Researcher: The target is a bacterial ABM domain-containing protein: MSLKLIATLTFPADQQDKAQEVLVELIEKSQADQGCLQYECFAVDKNVAEGEPVPEGDFVVLEEWWDEEALDVHVASEHFQAFLGAFAEGEIGLKIQRLNKLD

The starting nanobody, numbered sequentially along its chain, is: EVQLVESGGGLVQPGGSLRLSCAASGFSYGLSVIAWFRQAPGKEREGVSGIILLNGITYYADSVKGRFTISSDNAKNTVYLQMNSLRPEDTAVYYCARGFLDSFRPLDPSEYDYWGKGTLVTVSS

Modelled complex:
Amino acid sequence: MSLKLIATLTFPADQQDKAQEVLVELIEKSQADQGCLQYECFAVDKNVAEGEPVPEGDFVVLEEWWDEEALDVHVASEHFQAFLGAFAEGEIGLKIQRLNKLD
Amino acid sequence: EVQLVESGGGLVQPGGSLRLSCAASGFSYGLSVIAWFRQAPGKEREGVSGIILLNGITYYADSVKGRFTISSDNAKNTVYLQMNSLRPEDTAVYYCARGFLDSFRPLDPSEYDYWGKGTLVTVSS
Repeated sequence: MSLKLIATLTFPADQQDKAQEVLVELIEKSQADQGCLQYECFAVDKNVAEGEPVPEGDFVVLEEWWDEEALDVHVASEHFQAFLGAFAEGEIGLKIQRLNKLD
Repeated sequence: EVQLVESGGGLVQPGGSLRLSCAASGFSYGLSVIAWFRQAPGKEREGVSGIILLNGITYYADSVKGRFTISSDNAKNTVYLQMNSLRPEDTAVYYCARGFLDSFRPLDPSEYDYWGKGTLVTVSS
């Protein structure tokens, strides 16, 4: 059974351009990881009407992996570790949700 | 197969200590949070402490800060909860749970998809 995830990412306001550059490299390399069925990243649309609350999160990644072992290999990869290492501890806000397909 | 097995519960006097263990395997280690939750009779399950296995960042409920310490030994696939200065109100069934990381709500039980069977901790004279 494949593992379907949505990852929501938040970065410091003054590091948004850096975050995008690092994410683009992560996306390309992650799509090539063995067992990766989907790895697509989107910027959260922050263009809201004046006075409306700004949506939480800066970027969203849609992911699908063969299984949890494939995900473990991805997390241990050089490109994933380089992504984490580009930021100080606690600078990345990260929320992972596992999704189940509706039948 | 995901496995979460708690141990180390028991009866202890107020002011005493216990160390809980959670043997945790069968899941993606790098994106997992392992957390301890507790449920006293007649109360909702509440978060106690959690650890991000990837980087060792820890979370604590205010009621246990300074008294409880969570740690992991990744080589042994085991997470520990050292409970010091125990109080009668710490009496509960303690559950080990695994979820994917939510750095905004790390101790919310809705973020956890696998649960152990629990281990009873009784703090009583």

Modeller: All structures and effects here come from a prediction model rather than measurement, and real binding may differ.

Researcher: What does S103F+F104D do in the nanobody's CDR3?

Modeller: It is predicted to bind better and becomes the working design. Serine 103 offers only a hydrogen bond to the backbone of target L94. Phenylalanine bonds there through its own backbone and lays its ring against target I92, G93 and L94. Position 104 makes no lasting contact either way, so the added nonpolar contact is the likelier cause.

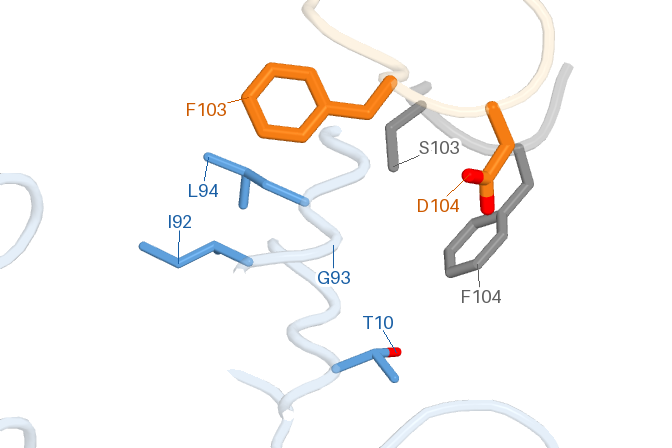
S103F+F104D beside target I92, G93 and L94, with old side chains gray, new ones orange and target residues blue. In every panel, a dashed line is a polar contact in that particular model; the text follows the consensus of the predictions, so the two can differ.

Researcher: How about L31M+I57K+D102E, spanning all three CDRs?

Modeller: This mutant underperforms in silico. M31 keeps leucine's contacts with target L71, V75 and I96 and adds F80, while E102 gains a salt bridge to target K95. However, K57 loses a faint touch on target E89, and binder D104 ends up near the similarly charged target E56. The contacts don't clearly explain the decline.

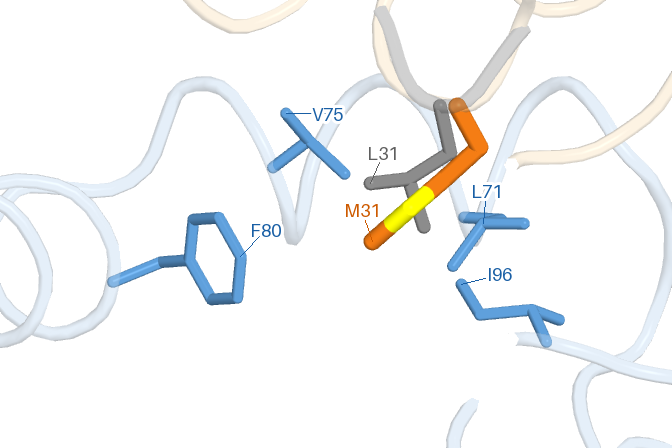
L31M with target L71, V75, F80 and I96.

Researcher: And F27R+I57V?

Modeller: Predicted binding is worse, and the model cannot place the mutant reliably. In the working design, F27 in CDR1 only grazes target E68 and D72, as I57 in CDR2 does E89. Such light contacts explain little, though F27 might help shape its loop.

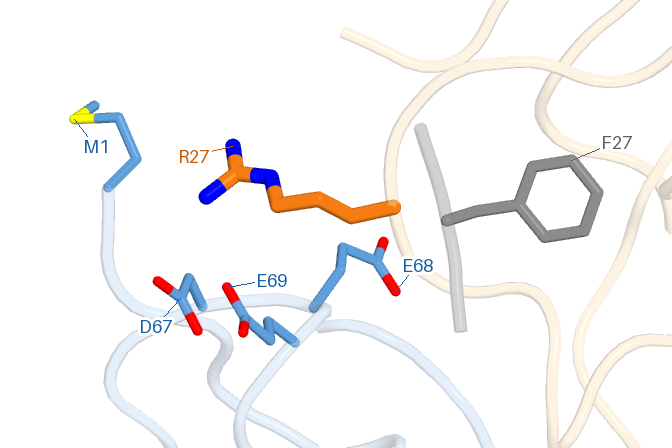
F27R laid onto the earlier design's pose, near target D67, E68 and E69.

Researcher: What happens with L54S+R98H?

Modeller: It is predicted to bind worse. In CDR2, L54 rests against target L84, whereas the small, polar serine just brushes V75. In CDR3, histidine loses the salt bridge that binder R98 makes with target E68. CDR1 contacts also rearrange, and binder L101 leaves target L94, so the cost may be spread out.

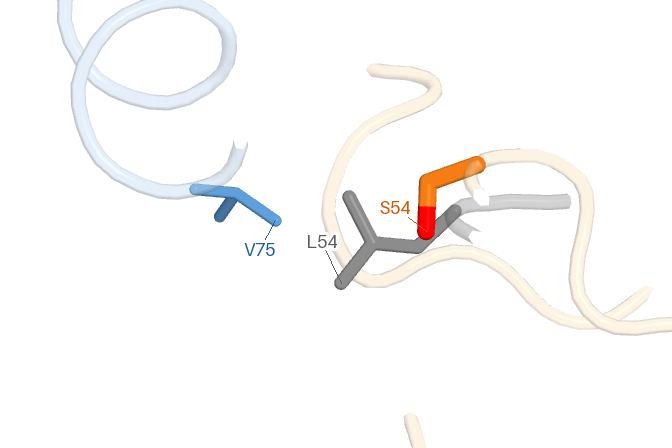
L54S near target V75, with the old binder laid onto the new pose.

Researcher: What does F27K+D102N give?

Modeller: It underperforms by a wide margin in silico, with no trustworthy pose. Binder D102 lies against target K95, and asparagine removes a negative charge beside that lysine. That could matter, but so could again replacing the ring at 27 with a positive side chain.

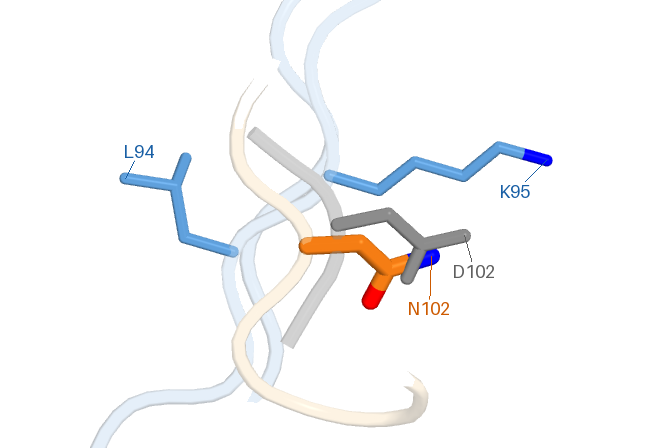
D102N with target L94 and K95.

Researcher: How does Y29N+F100H+L101F fare?

Modeller: Much worse binding is predicted, and the pose is uncertain. The working design's Y29 hydrogen-bonds through its backbone to target D72, and F100 sits against target L5, I96 and R98. L101 contacts target L94 and pairs backbones with I96, so a bulkier ring there might disturb the pairing. No single change can be blamed.

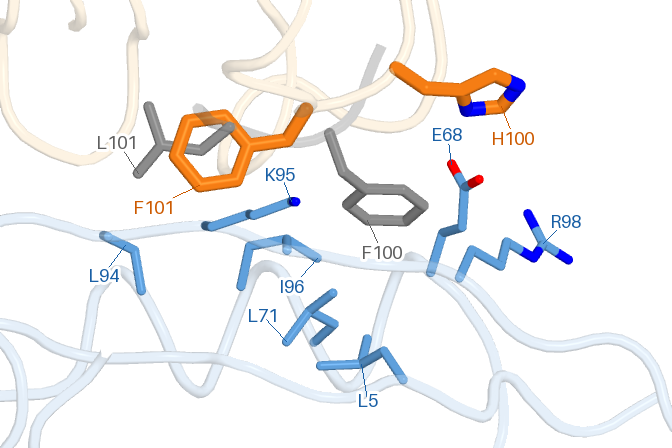
F100H+L101F among target L5, L94, I96 and R98.

Researcher: What about F27L+G30E+F100Q?

Modeller: This one falls far behind in silico, without a dependable pose. Binder G30 skims target D72 and V75, so glutamate could bring crowding and repulsion to that helix. The mutant also gives up the lightly engaged ring at 27 and the more involved one at 100, and these effects can't be separated.

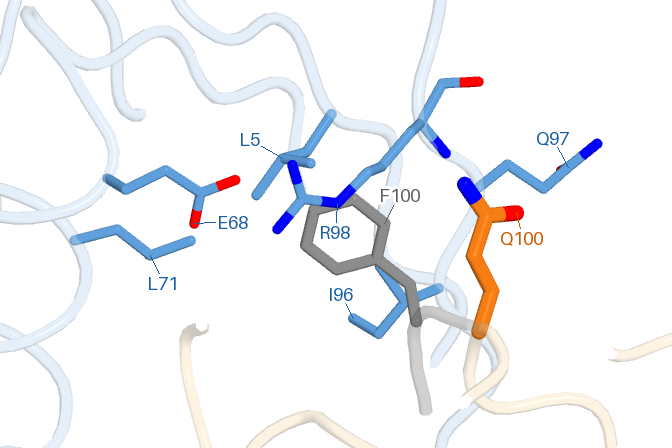
F100Q with target L5, I96 and R98.

Researcher: And I57V+R98G?

Modeller: The mutant is predicted to bind worse, and its placement is unclear. Valine trims a side chain that hardly reaches target E89. Glycine removes binder R98's salt bridge to target E68 and may loosen the base of CDR3. That looks more consequential, although I57V also appears in an earlier losing mutant.

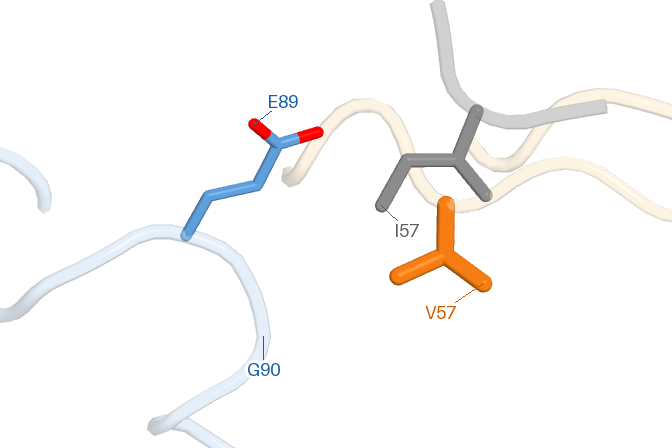
I57V near target E89 and G90.

Researcher: What comes of S28N+R98Y?

Modeller: It underperforms heavily in silico, and no reliable pose emerges. In CDR1, S28 nestles against target L71, with hydrogen bonds to E68 and D72, and asparagine may be too large there. Tyrosine, like histidine and glycine, also lacks the full positive charge that binder R98 presents to target E68.

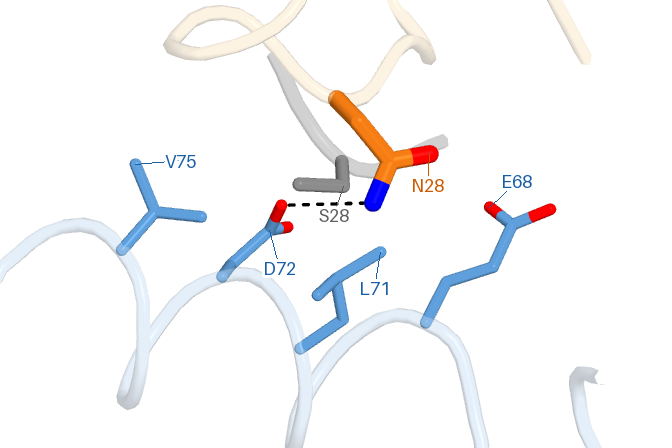
S28N beside target E68, L71, D72 and V75.

Researcher: How does S28T+F100D+F103T compare?

Modeller: It is predicted to bind far worse, with no credible placement. Threonine adds a branch where binder S28 meets the target helix. D100 puts a charge where a ring meets target L5, I96 and R98, and T103 removes the ring lying along target I92 to L94. Any of these could be responsible.

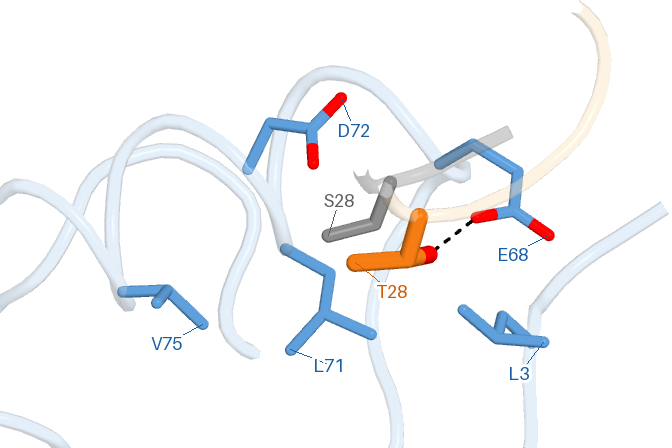
S28T with target E68, L71, D72 and V75.

Researcher: What of G26Y+S28V+Y29D, all in CDR1?

Modeller: Predicted binding drops sharply, and the pose is unresolved. Tyrosine replaces a flexible glycine that grazes target E68. Valine adds bulk at 28 by target L71, and aspartate brings negative charge where the backbone of 29 bonds to target D72. Crowding and repulsion are both plausible.

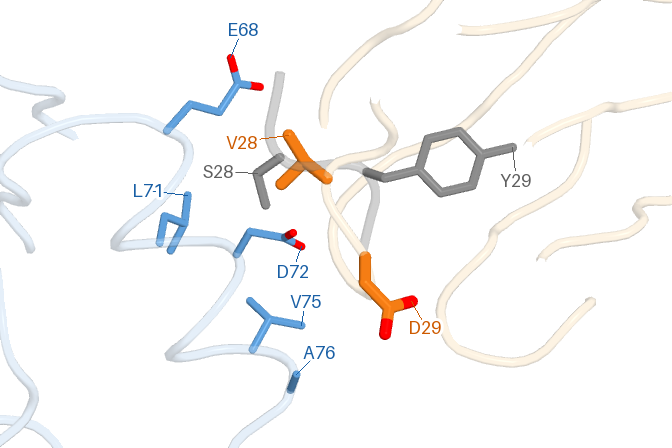
S28V+Y29D near target E68, L71, D72 and V75.

Researcher: And S28G+Y114F?

Modeller: The pair underperforms in silico. G28 keeps the backbone hydrogen bond to target E68 but loses serine's contact with L71 and its bond to D72. In CDR3, Y114 only brushes target R98, and phenylalanine is similarly peripheral, also grazing E68. Binder D104 again nears target E56. I infer that position 28 benefits from having some side chain.

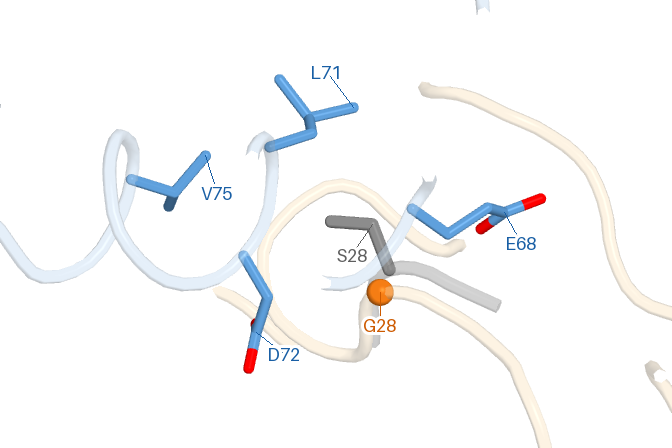
S28G with target E68, L71 and D72.

Researcher: What does F100D+P106K do?

Modeller: It is predicted to bind far better and becomes the working design. D100 gives up the ring's contact with target L5 but stays against I96 and R98, gaining a salt bridge to that arginine and a hydrogen bond to its backbone. Binder L54 now reaches target F80, and L101 lies against target I96, which L31 leaves. The binder's own R98 sits close to target R98, so aspartate may also ease their repulsion.

K106 has no steady target contact, like the proline before it, but could reshape CDR3 and share the credit. The earlier failure with F100D probably reflects its partners, S28T and F103T, or the absence of P106K.

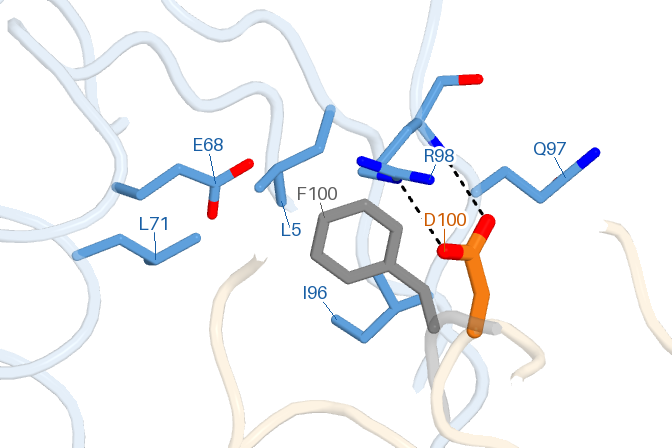
F100D with target L5, I96 and R98.

Researcher: How about S28A+L53A+R105F?

Modeller: This mutant outperforms the working design in silico and takes its place. A28 loses serine's hydrogen bonds to target E68 and D72 but keeps the L71 contact, while binder G30 gains a backbone bond to D72. A small side chain against L71 therefore seems more useful than the hydroxyl. Positions 53 and 105 have no lasting target contact before or after, though they could contribute indirectly.

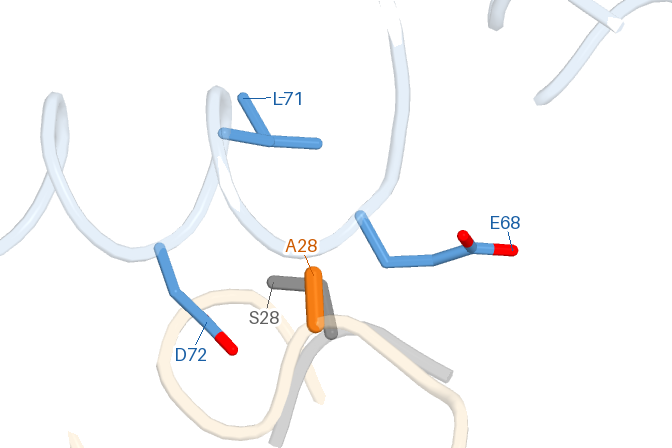
S28A beside target E68, L71 and D72.

Researcher: What happens with L31A+D100Q+F103W?

Modeller: It is predicted to bind worse. A31 still meets target L71 but no longer reaches V75. Neutral Q100 loses aspartate's salt bridge and hydrogen bond to target R98, and binder D113's bridge to that arginine goes too. W103 keeps phenylalanine's contacts and adds target L84, which apparently doesn't make up for those losses.

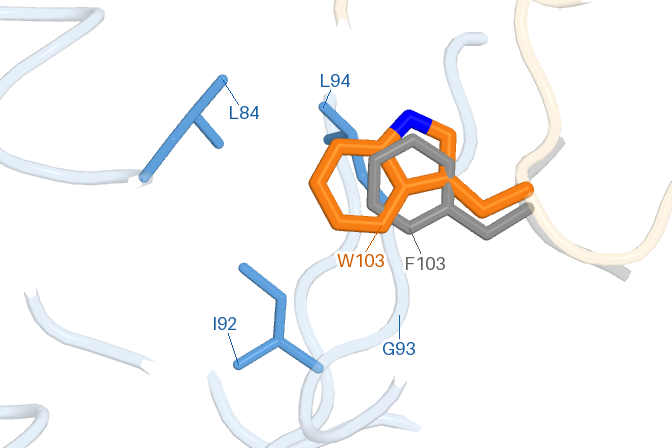
F103W with target L84, I92, G93 and L94.

Researcher: And Y29I+L54V?

Modeller: In silico, it underperforms. I29 loses the backbone hydrogen bond to target D72, as does neighbouring G30, and binder A28 slips from target L71 to D72. The shorter V54 keeps target L84 but trades F80 for V75. Both loops seem to sit less snugly against the helices.

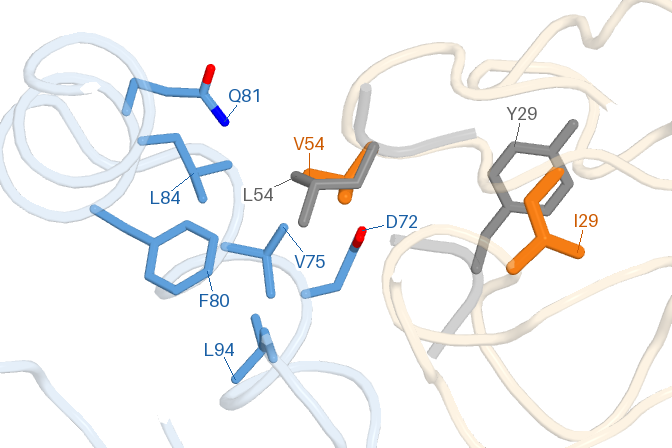
L54V+Y29I with target D72, V75, F80 and L84.

Researcher: What does Y29W+F103Y give?

Modeller: It is predicted to bind about equally well, so the working design stays. W29 preserves the backbone bond to target D72. Y103 retains target I92 and the backbone pairing with L94, losing only G93, while binder Y114 gains a hydrogen bond to target R98. Both positions appear to tolerate another aromatic ring.

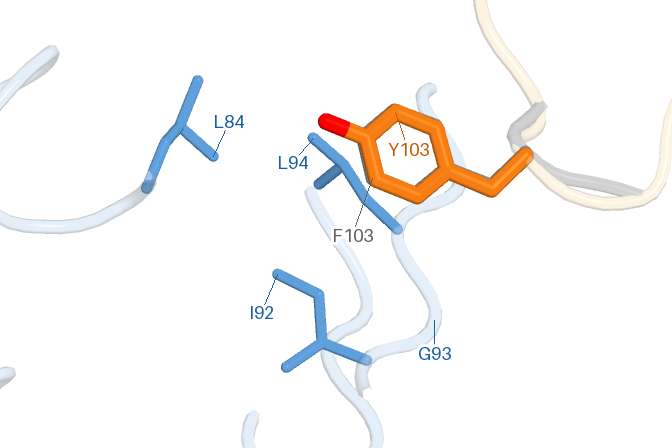
F103Y with target I92, G93 and L94.

Researcher: How does A28P+L101S+F103Y fare?

Modeller: Far worse binding is predicted, with no pose to rely on. Proline could distort CDR1 where A28 meets target L71, and serine removes the leucine side chain covering target L94 and I96. F103Y appears tolerated alongside Y29W, so the other changes are the likelier causes.

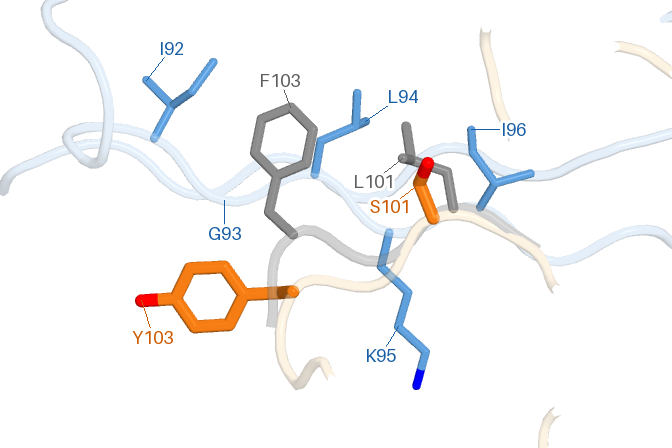
F103Y+L101S laid onto the earlier design's pose, along target I92 to I96.

Researcher: Which design comes out best overall?

Modeller: The one carrying S28A+L53A+F100D+S103F+F104D+R105F+P106K. It is predicted to bind far better than the start, with a confidently modelled interface: EVQLVESGGGLVQPGGSLRLSCAASGFAYGLSVIAWFRQAPGKEREGVSGIIALNGITYYADSVKGRFTISSDNAKNTVYLQMNSLRPEDTAVYYCARGDLDFDFKLDPSEYDYWGKGTLVTVSS

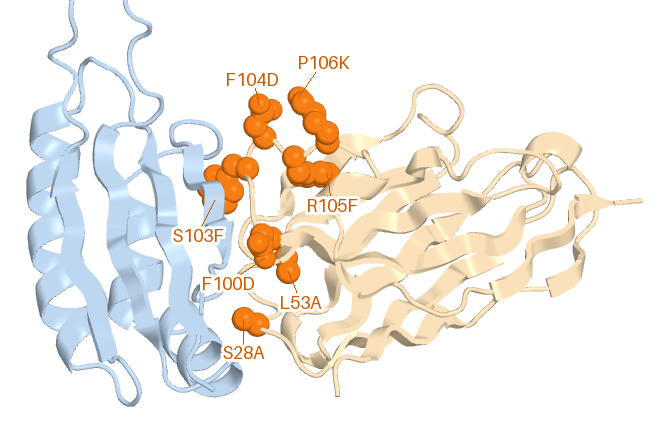
The whole final complex, with the target pale blue, the binder pale orange and side chains that differ from the start as orange spheres.

Researcher: What does this target want from a binder?

Modeller: The predictions favor a CDR3 that runs along the target's strand, pairing backbones with L94 and I96. That goes with leucine at binder 101, an aromatic ring at 103 over target I92 to L94, and aspartate at 102 beside target K95. Target R98 is best met by acidic side chains, here D100 and D113.

Against the helices, they favor a small residue such as alanine at binder 28, an aromatic at 29, and glycine at 30, with the backbones of 29 and 30 bonding to target D72. Leucine at 31 covers target L71 and V75, and leucine at 54 covers F80 and L84.

They disfavor larger residues or glycine at binder 28, acidic residues facing target D72, shorter side chains at 31, 54 or 101, and replacing binder F27 or R98, despite the latter's nearness to target R98. Every mutant combines changes, so each of these preferences remains an inference.